# Designing a minibinder for an LprI-like domain

Our target is a lysozyme inhibitor LprI-like N-terminal domain-containing protein from Sphingomonadales, possibly just one domain of it.

Target sequence: MIFTLFLMAAEPQVDCSNAMTQTDMNICAYKDLQAADRSLNAAWKQAAAKARSEGAQQFARLLDAQRKWLAFRDAQCLAENGPREESGTIWPLVQNTCMQRLTEARTDQLREYVETEN

Starting binder, 92 residues: GEPFIDPLEFLKAYLAGDEEKAKRLLARAIEVFARDEHLPPETAEKITPEKVLKKLKERGKYEYFKKILDDPSWKMQVIAAIAKAFRKIAKE

The target's site is mostly helical. It includes hydrophobic M25, I90, L93 and V94, polar T97, Q100 and R101, and loops around M20 and T89. The binder meets it mainly through helix 6, helix 2 and its N-terminal loop.

Every structure and outcome here is a computer prediction, with nothing measured in a lab. Swaps are always in the binder, and we compare each variant with the parent sequence, our best design so far.

## P3K, E31K and K75P

Judged against the parent sequence, this variant's predicted hold is firmer. In the N-terminal loop, K3 rests on target A19 and M20, which proline only grazed. In helix 6, P75 trades a hydrogen bond to the backbone of target S17 for packing on C16 and S17, while K31 makes no lasting contact. Closer packing may explain the gain, and we keep all three swaps.

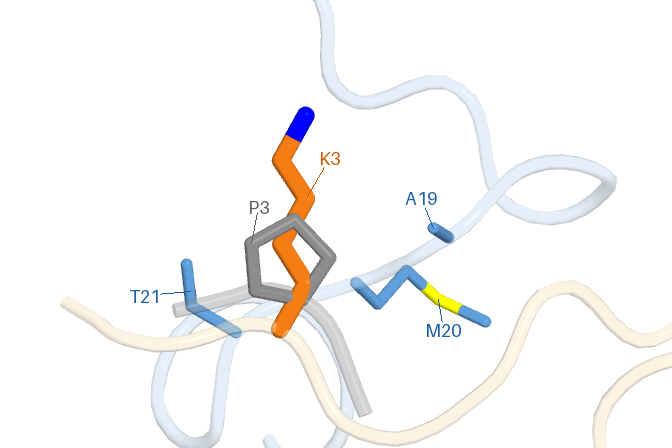
P3K beside target A19, M20 and T21, with the old side chain gray, the new one orange and target residues blue. Each close-up shows one of several predicted models, with close polar atoms joined by dashes; a bond that most other predictions lack is treated as absent in the text.

## K61A and I79M

Here we model K61A and I79M, and they appear to enhance binding. Position 61, in helix 5, stays off the target. In helix 6, isoleucine touched target M25, and the longer, flexible methionine reaches L93 as well. That hydrophobic bridge is the likelier cause, and both swaps go forward.

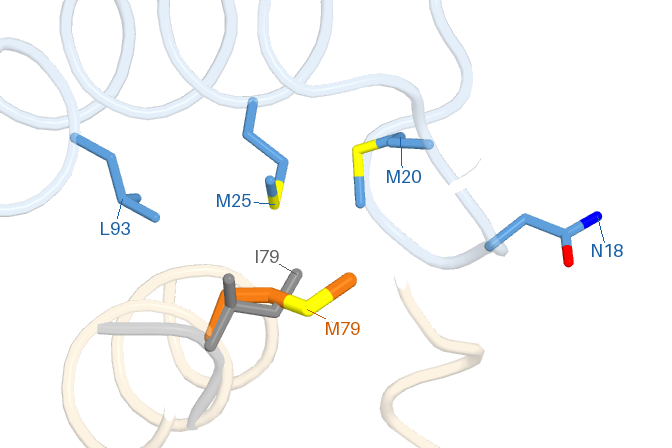
I79M with target N18, M20, M25 and L93.

## K3M and F33L

The binder bearing K3M and F33L is predicted to engage the target far less tightly. In the parent sequence, K3 lies on target A19 and M20, and helix 2's F33 on I90. The variant cannot be placed reliably, so we can only suspect the lost charge or the lost ring. We drop both swaps.

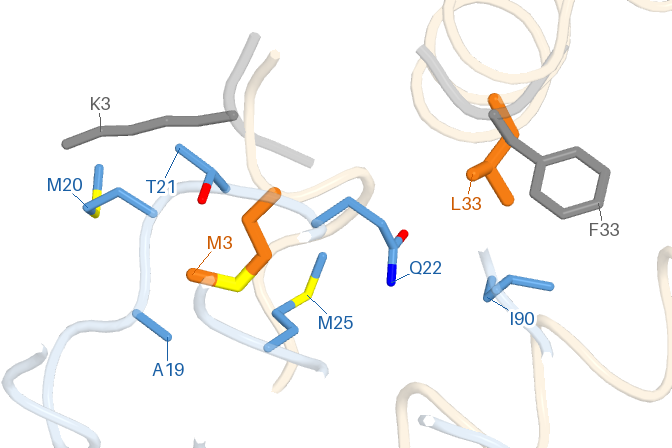
K3M and F33L with target A19, M20, T21, Q22, M25 and I90.

## W74M and A83L

Versus the parent sequence, this variant is probably the stronger binder, by prediction. Both swaps are in helix 6, though position 74 has no steady contact. Alanine 83 only brushed target I90, L93 and V94; leucine settles onto I90, plausibly filling hydrophobic space. Binder Q77 also gains a hydrogen bond to the backbone of target T97, while binder E37 loses those to G88 and I90. We adopt both swaps.

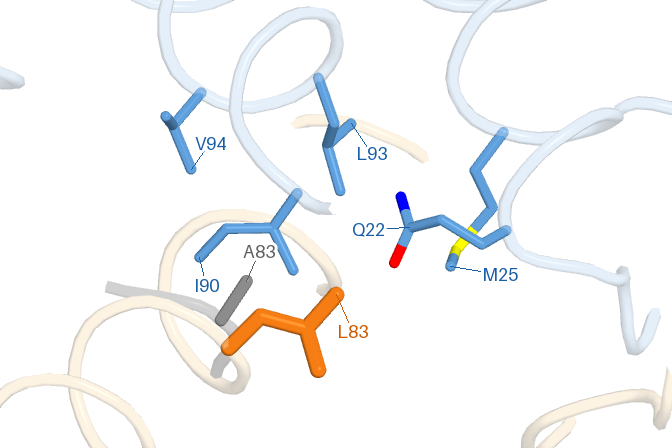
A83L with target Q22, M25, I90, L93 and V94.

## R35K and R87K

With R35K and R87K, the modeled interaction is badly undermined. Position 35, in helix 2, makes no steady contact. In helix 6, K87 packs on target I90 as arginine did, and adds a hydrogen bond to target S87. These contacts don't explain the loss, and the parent sequence stands.

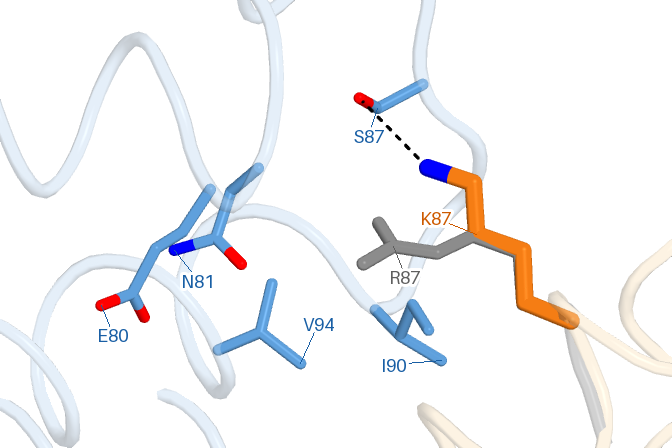
R87K with target E80, N81, S87, I90 and V94.

## P7A, E19D and F33Y

This variant's predicted hold is much looser than that of the parent sequence. In helix 1, alanine gives up proline's contact with target N18, and binder F4 leaves target Q22. Y33 still packs on target I90, and D19 stays clear of the interface. The N-terminal region may have shifted, but we can't single out a swap, and we keep none.

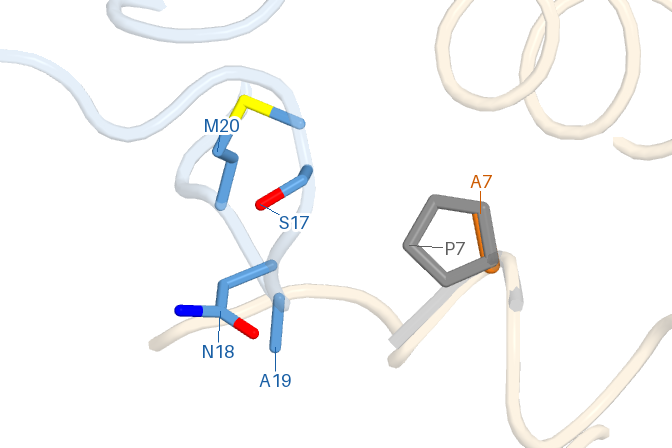
P7A with target S17, N18, A19 and M20.

## P7A and L69K

Modeled together, P7A and L69K appear to impair binding severely. Again position 7 loses target N18 and binder F4 loses Q22, while binder A80 also leaves target L93. Loop position 69 has no steady contact either way. The repeat suggests that proline's rigidity helps position the N-terminal loop, though P7A is not tested alone. We discard the pair.

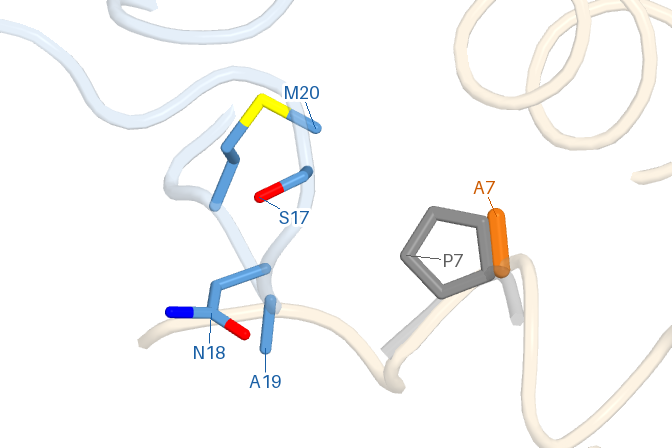
P7A near target S17, N18, A19 and M20.

## R28Q, D71E and R87K

A binder carrying R28Q, D71E and R87K is expected to engage the target far less tightly. In the parent sequence, R28 is off the interface, loop residue D71 sits near the like-charged target E104, and R87 packs on target I90. A longer acid might worsen that repulsion, but there is no trustworthy complex to inspect. We keep the parent sequence.

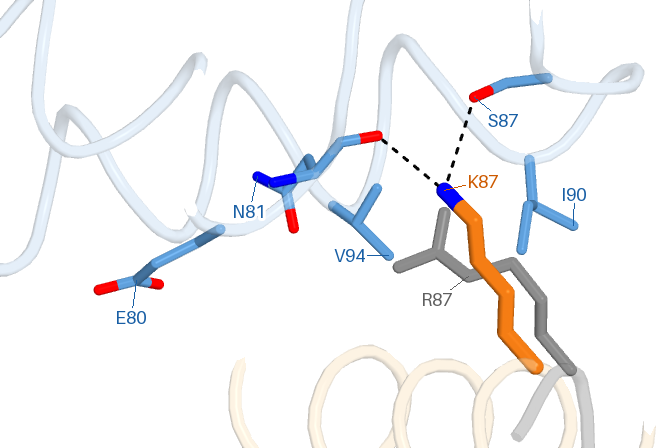
R87K near target E80, N81, S87, I90 and V94.

## R24E and Y62K

Versus the parent sequence, this variant is predicted to be the weaker binder. Neither position, in helices 2 and 5, holds a target contact before or after, although binder P7 slips off target N18. Any effect is presumably indirect, through charge or the binder's fold. Neither swap stays.

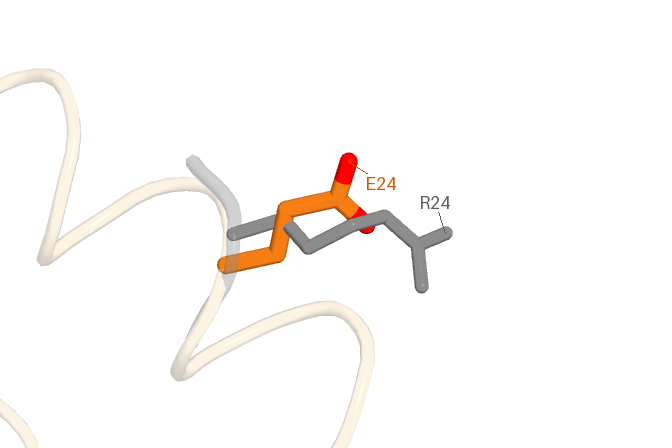
R24E, with no target residue near enough to draw.

## K12E and R87K

K12E and R87K sharply undermine the computed interaction, so we set them aside. Position 12, in helix 1, stays off the target, and binder P7 loses target N18. K87 again packs on target I90 and hydrogen-bonds to S87. All three variants with R87K fare poorly, suggesting that arginine's longer reach and flat guanidinium group matter, though other swaps always come along.

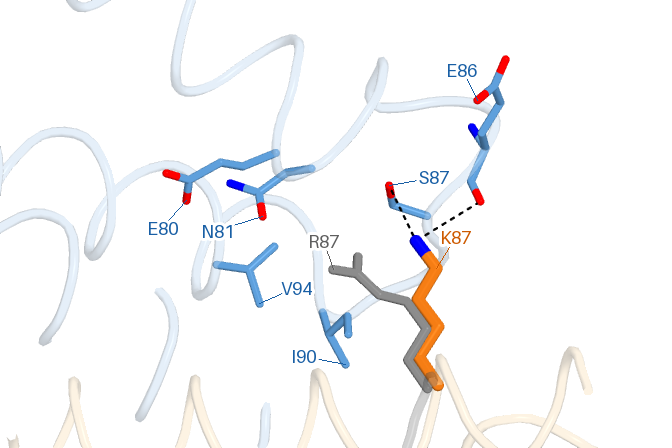
R87K with target E80, N81, E86, S87, I90 and V94.

## F33Y and D36N

Judged against the parent sequence, this variant has a firmer predicted hold, and it becomes our new parent sequence. In helix 2, tyrosine keeps a ring on target I90, and N36 skims Q22 and T89 just as aspartate did. Binder D6 gains target M20 and binder R87 gains N81, while binder K3, P7 and M76 lose contacts around target N18 to M20.

Removing a negative charge may help, but the contacts don't settle it. F33Y also appeared in a poor variant, so its company seems to matter.

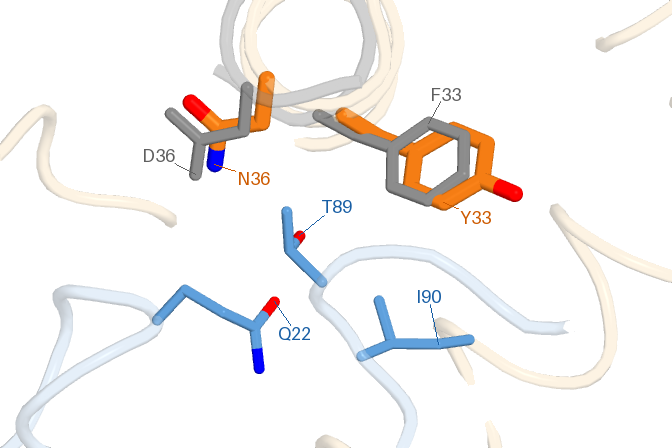
F33Y and D36N with target Q22, T89 and I90.

## I5L and A80T

Next we model I5L and A80T, which appear to impair binding greatly. Loop position 5 only grazes target M20 either way. In helix 6, alanine 80 fitted against target L93 and T97, whereas threonine hardly meets them, and binder S73 loses target D32 and Q100. A branched side chain may be too bulky here and nudge the helix away. We keep neither.

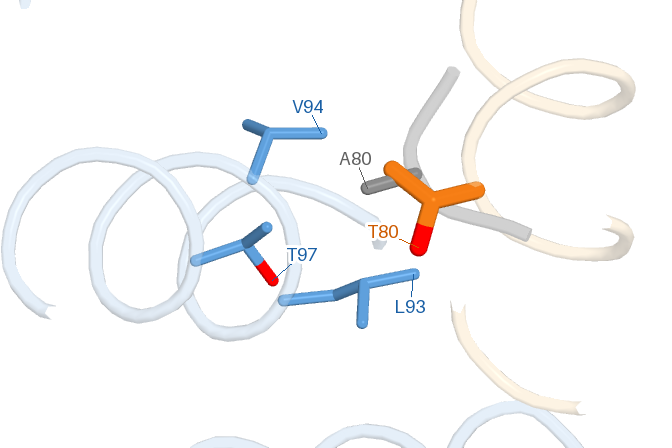
A80T with target L93, V94 and T97.

## N36Q, S73L and P75A

The binder with these three swaps is predicted to engage the target far less tightly, and we leave it behind. No dependable complex emerges. In the parent sequence, N36 and P75 touch the target only lightly, but S73 packs on target D32 and hydrogen-bonds to Q100. Leucine cannot make that side-chain bond, so S73L is a reasonable suspect.

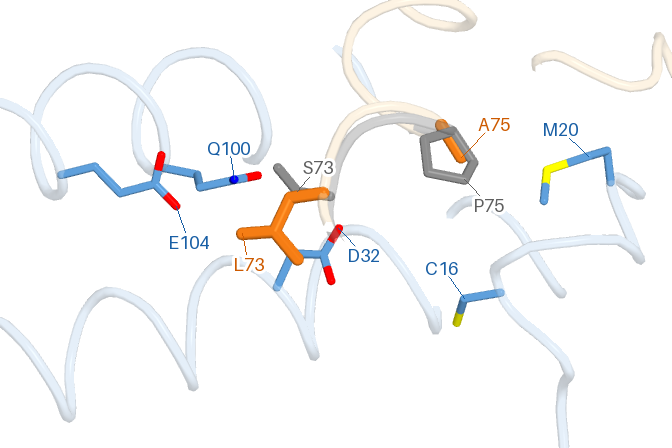
S73L and P75A with target C16, M20, D32, Q100 and E104.

## F4I, E37L and L83A

Versus the parent sequence, this variant is probably a much weaker binder, according to the prediction. I4 preserves the backbone hydrogen bond to target M20 and the packing on Q22 and M25, and A83 still touches target I90. Leucine 37, however, loses glutamate's hydrogen bonds to target T89, and binder Q77 loses its bonds to T97, Q100 and R101. Those polar losses may account for the drop. The parent sequence stays.

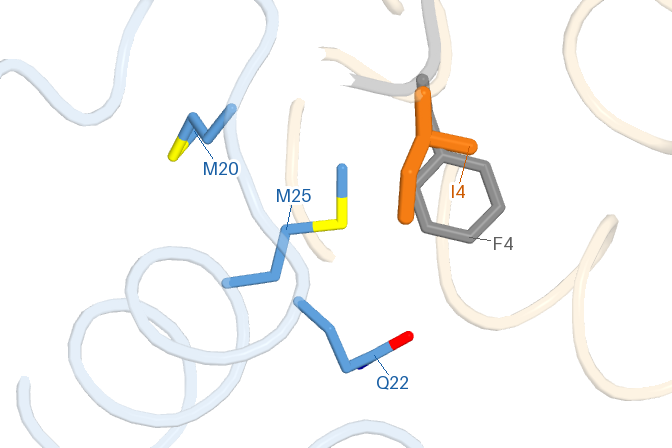
F4I with target M20, Q22 and M25.

## L83Y and K91I

Under L83Y and K91I, the predicted interaction is heavily undermined. Tyrosine touches target M25 and L93 in addition to leucine's partner I90, while position 91, also in helix 6, loses a faint contact with target E86. Yet binder Q77 again loses its hydrogen bonds. Perhaps the large ring displaces the helix, so broader local contact costs the fit elsewhere. We reject both.

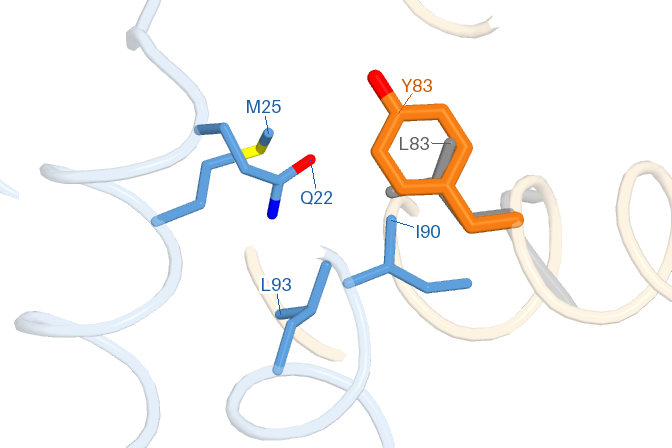
L83Y with target Q22, M25, I90 and L93.

## E2V and Q77R

This variant's modeled hold is looser than that of the parent sequence. Loop position 2 only brushes target M20 and T21 either way, and binder D6 loses M20. Arginine 77 forms a salt bridge with target E104 but abandons glutamine's hydrogen bonds to T97, Q100 and R101. The trade looks unfavorable, and neither swap is kept.

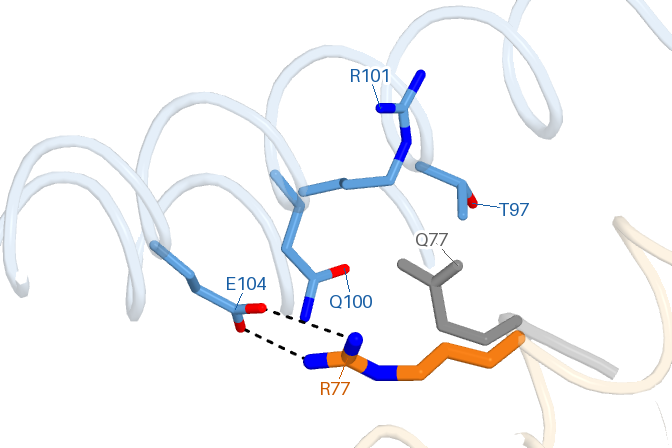
Q77R with target T97, Q100, R101 and E104.

## What this target wants

The best design is the F33Y and D36N variant, which also carries P3K, E31K, K61A, W74M, K75P, I79M and A83L. Its predicted binding is far better than the starting binder's, and its interface is modeled with confidence.

Final sequence: GEKFIDPLEFLKAYLAGDEEKAKRLLARAIKVYARNEHLPPETAEKITPEKVLKKLKERGAYEYFKKILDDPSMPMQVMAAILKAFRKIAKE

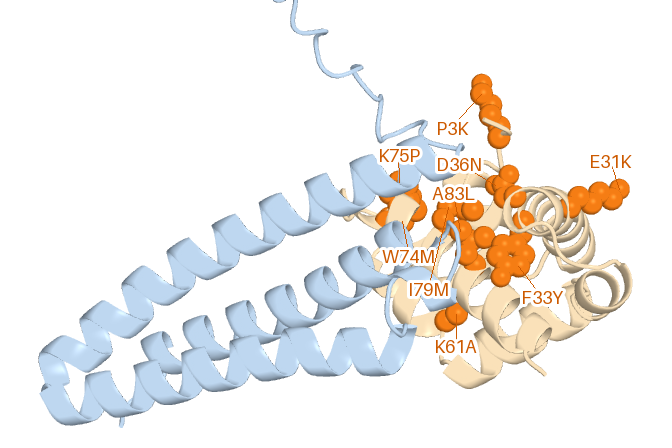
The final complex, with the target pale blue, the binder pale orange and side chains changed from the start as orange spheres.

The predictions favor a hydrophobic face on helix 6, sized to fit: M76 and M79 against target M25, a small A80 against L93 and T97, and a medium-sized L83 against I90. An aromatic ring at binder position 33 also covers I90.

Around that core, they favor polar partners: binder S73 for target Q100, Q77 for T97, Q100 and R101, E37 for T89, and R87 for N81 and S87. The binder's N-terminal loop lies along target M20, with F4 providing a backbone hydrogen bond and P7 possibly holding the shape.

They argue against branching at binder position 80, a large ring at 83, lysine at 87, alanine at 7, and replacing the hydrogen-bonding side chains at 37, 73 and 77. Since the swaps always come in groups, each of these preferences is an inference.